A tyrosine, with its broad aromatic ring, sits on a strand of the target, a fungal-type protein kinase domain-containing protein from Pezizales. The site around it spans strands, loops and a helical face, and the binder is a 119-residue nanobody. Every structure here, and every gain, loss or tie, is a computational estimate rather than a measurement.

Target sequence: MKSVDFTTIFLVRRNRHPVFFVKVKSSGSLRHISSREEADLQMRERFKNIFDDVQIEILYVVSAMGTKLCIYSLNKESRRLLPKIIPSDPEIVTDTAPIDRWDVDIMTLEGEERLRQVVYHVRTMCTELERI

Starting nanobody: QVQLQESGGGLVQSGGSLRLSCAASRNSFIIFIMGWYRQAPGNQRELVASIDIAGNKEYVDSVKGRFTISRDIAENTVYLQMNSLNPEDTAVYYCKGEYYRRGKTLDYWGKGTQVTVSS

A model of the two together, with the target as the first chain:
């Protein structure tokens, strides 16, 4: 079966504010530096665009390439975004979105557990917000 | 509140290894970031390594390649594997947990564990 390049975006909202976001690309994208760099830049731009709408303490965003996930986290208060940006260097070739960032494989027990804990945290934050 | 209990410190020869553990109390399963800081006499406390619930890790440059942070989410425990220790790693190592509630960050610190690396 040949792979097809696509980008699919899932934005989850609760009470009109964003609480979770997933961007999906084909598994073939993972092997290409330019594809990972583009995905990273687009993700960081998305955070800027939705930042003011975020009402929970941590916004999690998932970059998926096939079953491999890179889970970004944004702290609303401090504006700390992880993984940290790796700046390009005009004099040194730099991989600004290293492949090892996509270190969560949802097909494994470890990967499934990590994603479950993220979802649990999101649900907890939403529940606390509603109690205000 | 959250209580953090460090263990695993001690005296080790240069080139040796230690593994630090930090267990969080029963009310801390939603600690967003857990990490290790260290403070040598006369210096400011500095970040050594941190890991968030999503698995994102950060290290200070001086420990990259020698130290590895890991986290057991189910046990609310963070570990620091410290290899190739040298005397400059001698410090009190503190566990930190960052916990978020109602838009505020709450920081919890352990009491610290001494790591001494002899020549």
């Amino acid at each position: 079966m040949k792979s097809v390049d696509f980008t699919t975006i899932f934005l989850v909202r609760r009470n009109r504010h964003p609480v979770f976001f997933v961007k999906v690309k084909s598994s073939g994208s993972l092997r290409h530096i330019s594809s990972r760099e583009e995905a990273d830049l687009q993700m960081r731009e998305r955070f800027k665009n939705i930042f003011d709408d975020v009402q929970i303490e941590i916004l999690y965003v998932v970059s998926a390439m096939g079953t491999k996930l890179c889970i970004y986290s944004l702290n609303k208060e401090s504006r700390r975004l992880l993984p940290k940006i790796i700046p390009s260097d005009p004099e040194i070739v730099t991989d600004t979105a290293p492949i090892d960032r996509w270190d969560v494989d949802i097909m494994t027990l470890e990967g499934e557990e990590r994603l479950r804990q993220v979802v649990y945290h999101v649900r907890t934050m939403c529940t606390e917000l509603e109690r205000i | 509140q959250v209580q953090l209990q460090e263990s695993g410190g001690g005296l080790v020869q240069s080139g040796g290894s230690l593994r630090l553990s930090c267990a969080a109390s029963r009310n801390s399963f939603i600690i967003f970031i857990m990490g290790w800081y260290r403070q040598a006499p006369g210096n400011q406390r500095e970040l050594v390594a941190s890991i968030d619930i999503a698995g994102n890790k950060e290290y200070v440059d001086s420990v990259k390649g020698r130290f590895t942070i890991s986290r057991d989410i189910a046990e609310n425990t963070v570990y620091l594997q410290m290899n190739s220790l040298n005397p400059e790693d001698t410090a009190v190592y503190y566990c930190k947990g960052e916990y978020y509630r109602r838009g505020k960050t709450l920081d919890y610190w352990g009491k610290g564990t001494q790591v001494t690396v002899s020549s």

Numbering runs sequentially along each chain, not by an antibody scheme. That tyrosine is the target's Tyr60, initially touched by Ile53 and Ala54 of the nanobody's second binding loop, CDR2. The other binding loops, CDR1 and CDR3, also reach the target. Each candidate swaps nanobody residues in the running best and is compared with it.

What happens with F32A/L106Y, in CDR1 and CDR3? Predicted affinity is higher, and this candidate becomes the running best. Phe32 rested against the target's Ile58 and His121, whereas alanine only grazes His121. Position 106 makes no lasting contact as either leucine or tyrosine. The contacts do not explain the gain, and neither swap can be credited alone.

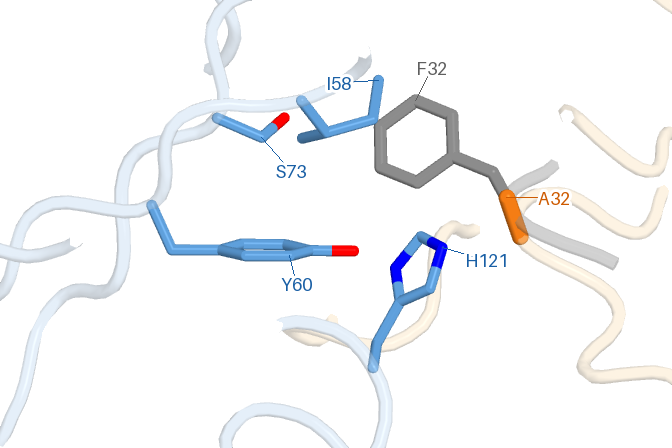
F32A near the target's Ile58, Tyr60, Ser73 and His121, with the old side chain gray, the new one orange and target residues blue. These views use one predicted model apiece and draw its polar contacts as dashes; the text follows the consensus of the predictions, so the two can differ.

How does N56D in CDR2 fare? It is predicted to bind far more weakly. Asn56 hydrogen-bonds to the target's Ile71 backbone and Ser73 and lies against Leu82 and Pro83, but with aspartate no reliable binding arrangement emerges. Aspartate has nearly the same shape, so the likely trouble is its charge or its inability to donate a hydrogen bond.

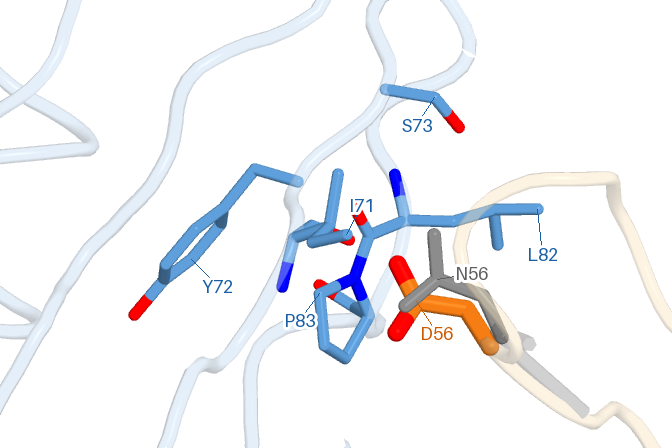
N56D laid onto the earlier design's pose, beside the target's Ile71, Ser73, Leu82 and Pro83.

What does Y100S do in CDR3? Predicted affinity is about the same, so the running best stays. Tyr100 touched the target's Glu57 and Ile58 and hydrogen-bonded to Asn75, while serine keeps only the Glu57 contact. The ring's extra interactions apparently add little overall.

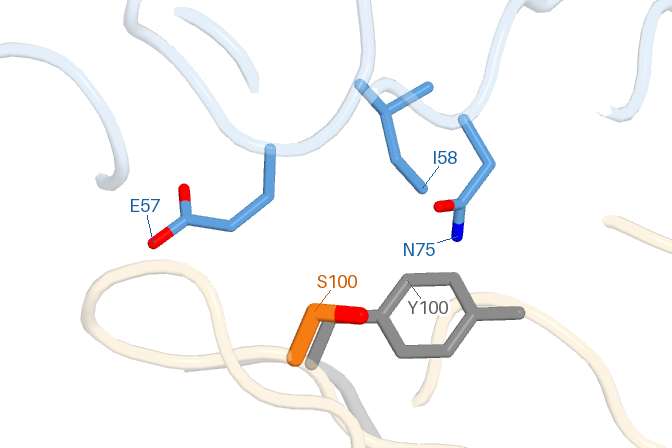
Y100S with the target's Glu57, Ile58 and Asn75.

What about N56P/E58S, both in CDR2? Predicted affinity is much lower, and the model cannot place the nanobody with confidence. Proline lacks the hydrogen-bonding amide of Asn56. Serine gives up the charge and reach with which Glu58 formed a salt bridge to the target's Arg80 and touched Leu82 and Lys84. Either loss could contribute.

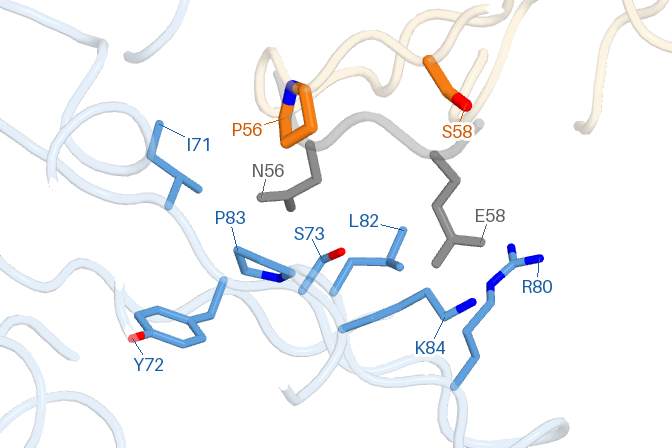
N56P/E58S with the target's Ile71, Ser73, Arg80, Leu82 and Lys84.

Where does A54V, also in CDR2, lead? The candidate is predicted to bind far more weakly and has no dependable pose. Ala54 nestles against the target's Tyr60 and Ile71. Valine is also nonpolar, but it branches right next to the backbone, which may make it too wide for this spot.

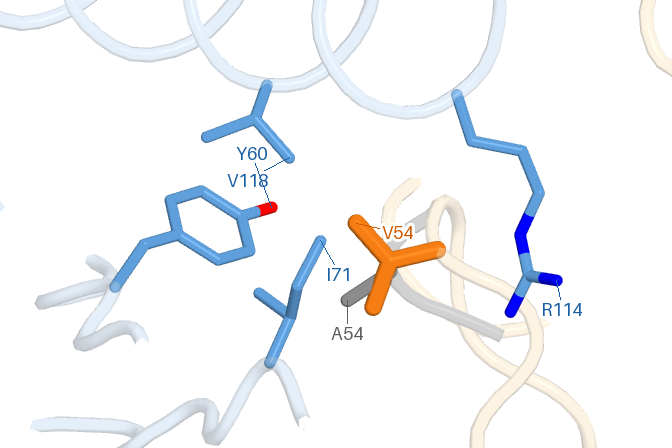
A54V with the target's Tyr60, Ile71, Arg114 and Val118.

And A54L at the same position? Here too predicted affinity is much lower, with the binding arrangement uncertain. Leucine branches one carbon farther out but reaches farther too. The space beside the target's Tyr60 and Ile71 seems to have no room for a projecting side chain.

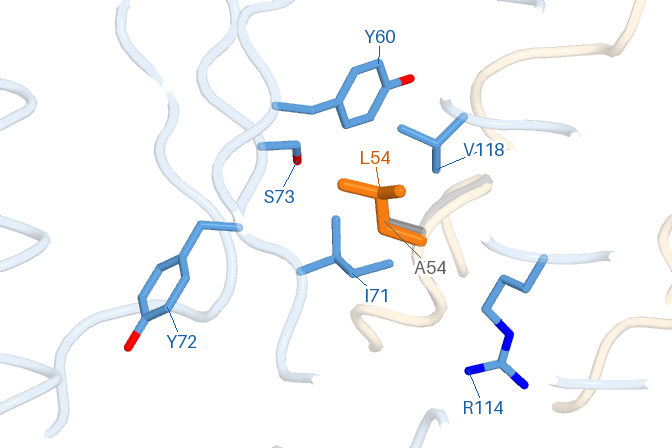
A54L laid onto the earlier design's pose, beside the target's Tyr60, Ile71, Arg114 and Val118.

What comes of I30R in CDR1? Predicted affinity is essentially unchanged, and the swap is not kept. Ile30 lay along the target's helical Tyr120, His121 and Thr124, whereas arginine hydrogen-bonds to Gln117. The nanobody's Arg102 also no longer sits near the target's like-charged Arg131. These changes may offset the lost packing.

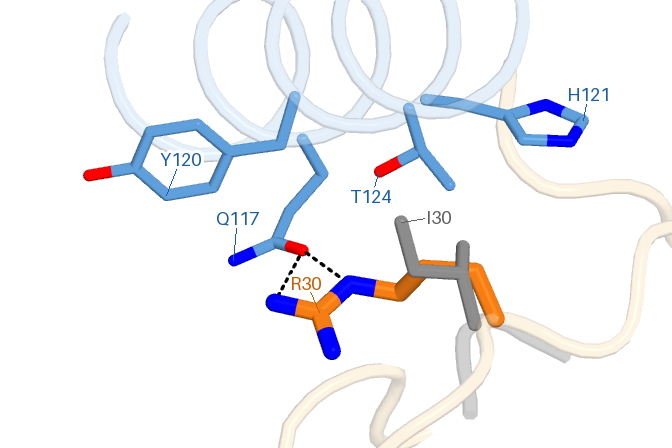
I30R with the target's Gln117, Tyr120, His121 and Thr124.

How does D52A/G103K, spanning CDR2 and CDR3, compare? It is predicted to bind more weakly. Alanine loses the hydrogen bond from Asp52 to the target's Ser73, while Lys103 keeps the backbone bond that glycine made to the target's Glu57. The nanobody's Ile53 trades the target's Val118 for Tyr60, and its Asn56 loses touch with Leu82. A disturbed CDR2 is a plausible cause, though the swaps were not tested separately.

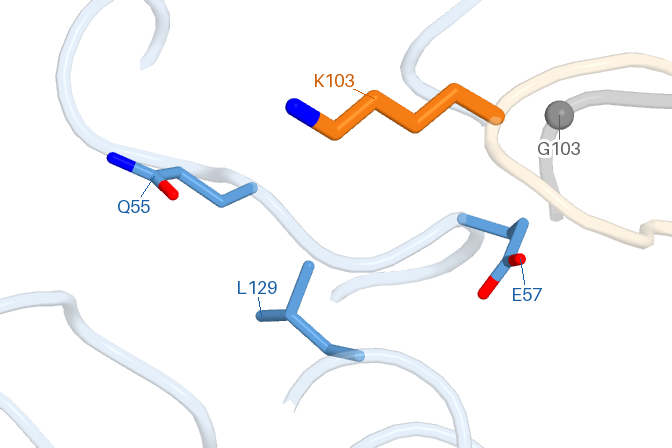
G103K with the target's Gln55, Glu57 and Leu129.

What is the effect of N56I? Predicted affinity is far lower, and no trustworthy pose is found. Isoleucine could in principle pack against the target's Leu82 and Pro83, but its side chain cannot hydrogen-bond to the Ile71 backbone or Ser73. Leaving those polar groups unpaired is probably costly.

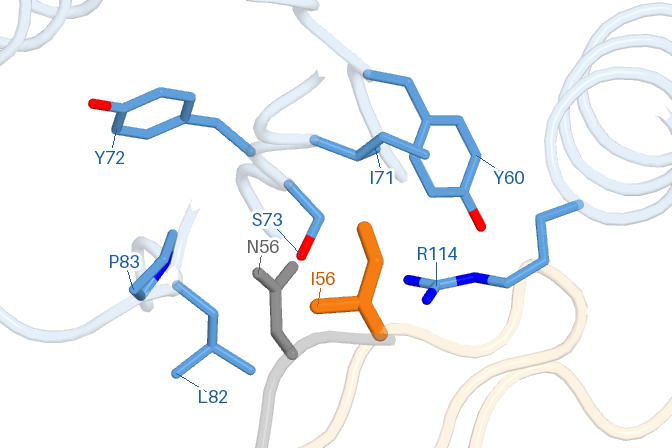
N56I with the target's Ile71, Ser73, Leu82 and Pro83.

How does N56L turn out? This candidate is also predicted to bind much more weakly, and its placement is uncertain. Leucine resembles asparagine in outline but has no polar atoms to offer the target's Ile71 backbone. As with aspartate, shape alone seems insufficient.

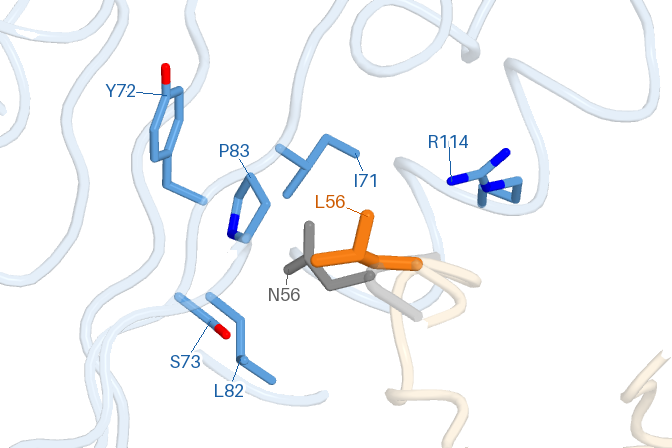
N56L with the target's Ile71, Ser73, Leu82 and Pro83.

What happens when CDR2 and CDR3 change together in A54L/R101G? Predicted affinity is much lower, without a reliable pose. Glycine removes the salt bridge from Arg101 to the target's Glu128, along with a positive charge near the target's Arg131. Leu54 already gave a similar result alone, so this candidate says little about position 101.

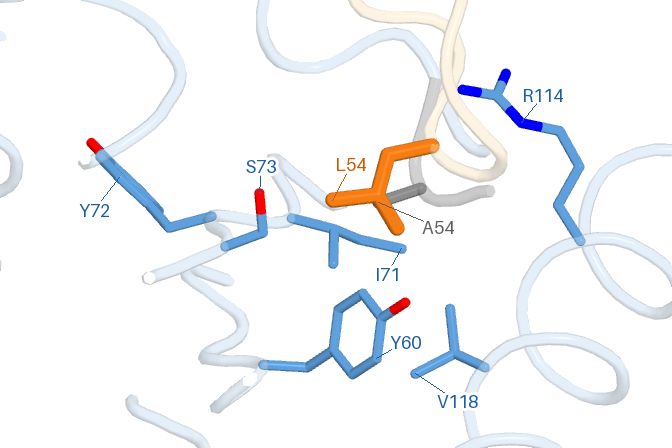
A54L with the target's Tyr60, Ile71, Arg114 and Val118.

What does I53Q do in CDR2? The nanobody is predicted to bind far more weakly, and the model settles on no convincing arrangement. Ile53 presses against Gln117, Val118 and His121 on the target's helical face. A polar, flexible glutamine is probably a poor substitute for that compact hydrophobic contact.

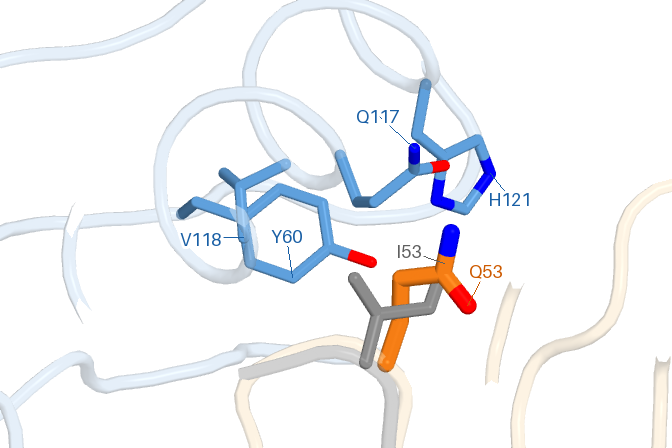
I53Q with the target's Tyr60, Gln117, Val118 and His121.

Where does N56F land? Predicted affinity is far lower, and the pose is again unreliable. Phenylalanine brings a bulky ring to the spot beside the target's Ile71, Ser73 and Leu82. Like every other replacement tried here, it lacks the side-chain hydrogen-bond donor of asparagine, which may be the common cause.

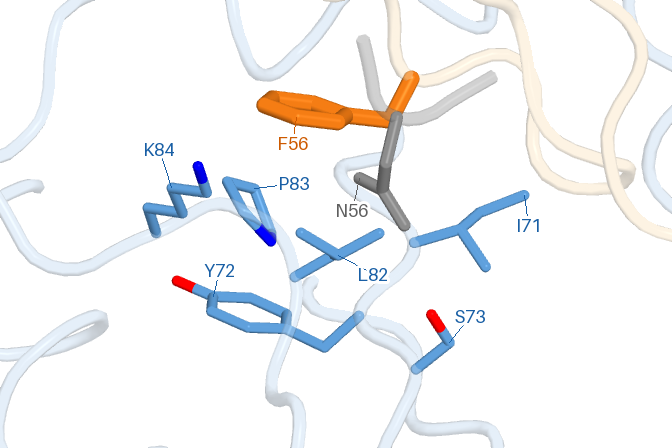
N56F with the target's Ile71, Ser73, Leu82 and Pro83.

What about A54P? It is predicted to bind more tightly and becomes the running best. Proline keeps alanine's contacts with the target's Tyr60 and Ile71, adds Val118, and hydrogen-bonds through its backbone to Arg114. The nanobody's Asp52 now touches the target's Leu82 as well. Proline's ring curls back onto the backbone, so it may fill space that valine and leucine overrun, while also stiffening the loop.

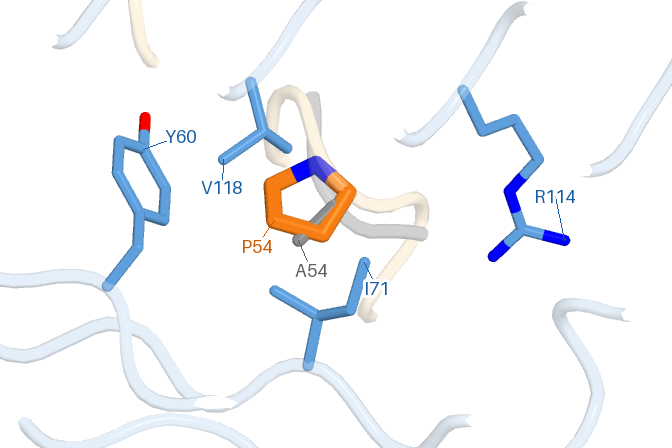
A54P with the target's Tyr60, Ile71, Arg114 and Val118.

How does P54I compare with that design? Predicted affinity is much lower, and no dependable pose remains. Isoleucine puts a branched chain where the ring fitted among the target's Tyr60, Ile71 and Val118. Together with valine and leucine, it suggests that shape matters more here than added hydrophobic surface.

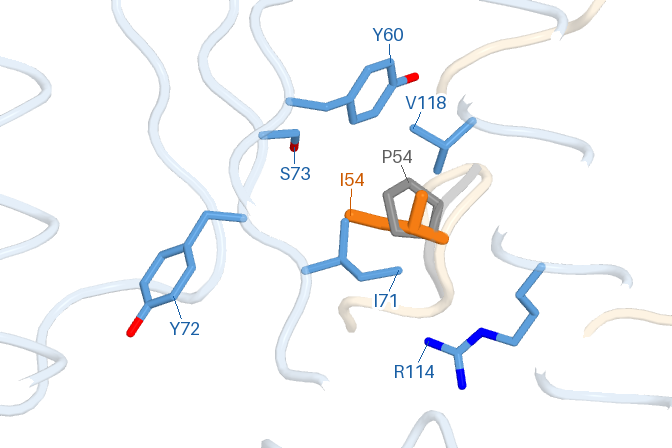
P54I with the target's Tyr60, Ile71, Arg114 and Val118.

And P54L/T105Q, in CDR2 and CDR3? This pair is predicted to bind far more weakly, leaving the placement in doubt. Thr105 hydrogen-bonded to the target's Glu77 through both backbone and side chain, and glutamine is longer and more flexible. Its effect is unknown, because Leu54, in place of the snug proline, could account for the loss alone.

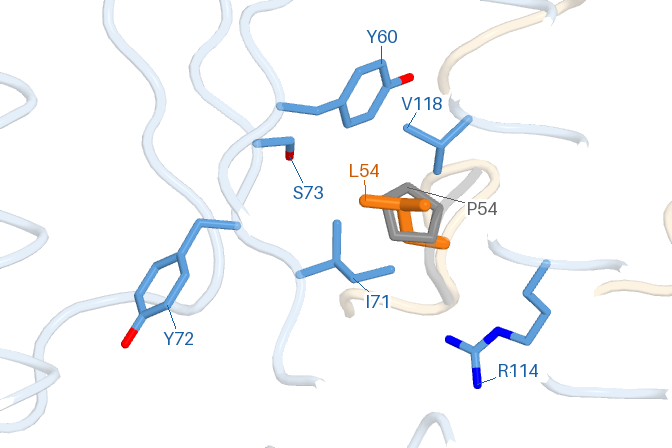
P54L with the target's Tyr60, Ile71, Arg114 and Val118.

What follows from I30Y/D52W, in CDR1 and CDR2? Predicted affinity is far lower. Tyr30 keeps the target's Thr124, leaves Tyr120 and His121, and touches and hydrogen-bonds to Glu128. Trp52 spreads over the target's Ser73, Asn75, Arg80 and Leu82 but loses aspartate's hydrogen bond to Ser73. The nanobody's Asn56 also slips off the target's Pro83. The new packing apparently fails to repay these losses, though neither swap can be singled out.

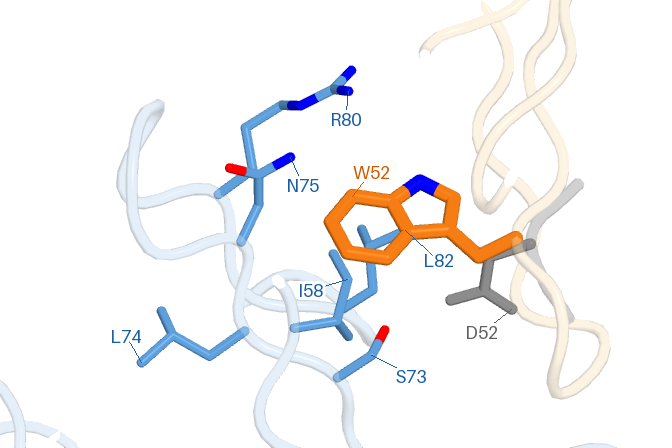
D52W with the target's Ser73, Asn75, Arg80 and Leu82.

What does I33Y do in CDR1? Predicted affinity is higher, and the swap is kept. Ile33 hardly reached the target's Arg80, whereas tyrosine lies against both Arg80 and Leu82. An aromatic ring suits arginine's flat charged group and leucine's nonpolar surface. That probably outweighs the loss of a salt bridge between the nanobody's Glu58 and the target's Lys84.

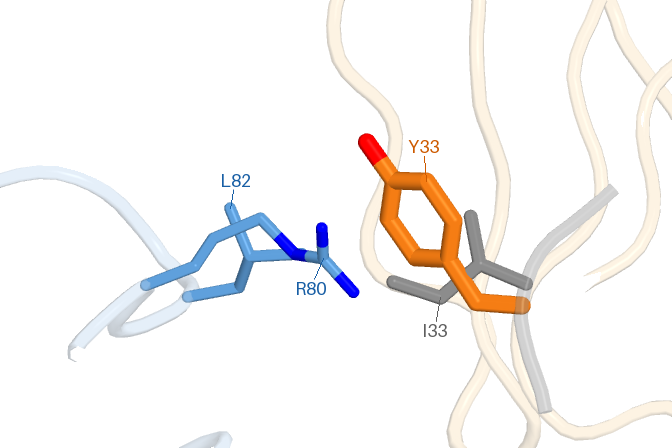
I33Y with the target's Arg80 and Leu82.

This candidate is the overall best, carrying F32A/I33Y/A54P/L106Y. It is predicted to bind far more tightly than the start, with a confidently modelled interface.

Final nanobody: QVQLQESGGGLVQSGGSLRLSCAASRNSFIIAYMGWYRQAPGNQRELVASIDIPGNKEYVDSVKGRFTISRDIAENTVYLQMNSLNPEDTAVYYCKGEYYRRGKTYDYWGKGTQVTVSS

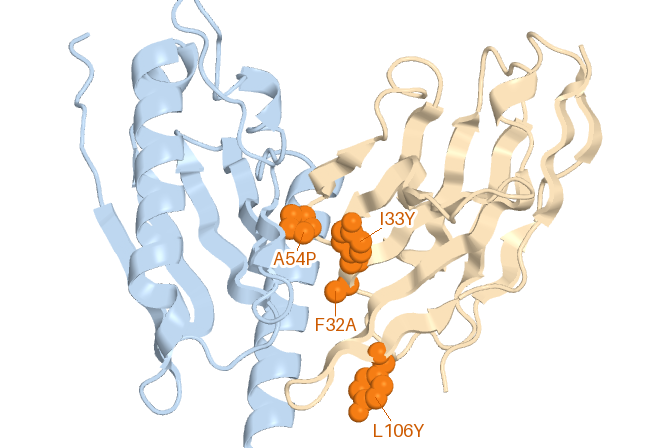
The whole final complex, with the target pale blue, the nanobody pale orange and the side chains that differ from the start as orange spheres.

The predictions favor a binder built around a closely fitted CDR2. They favor hydrophobic Ile53 against the target's helical face, compact Pro54 among the target's Tyr60, Ile71 and Val118, and the neutral amide of Asn56 bonded to the target's Ile71 backbone. Asp52, bonded to the target's Ser73, looks worth keeping, although it was only changed in pairs. In CDR1, they favor tyrosine at 33 to cover the target's Arg80 and Leu82. Ala32 and Tyr106 are supported only together.

Positions 30 and 100 appear more forgiving, accepting arginine and serine respectively. In the final model, CDR3 adds salt bridges from Glu98 to the target's Arg80 and from Arg101 and Arg102 to its Glu128, but their individual worth is untested. The predictions argue most strongly against branched side chains at 54, polar glutamine at 53, and giving up the asparagine at 56.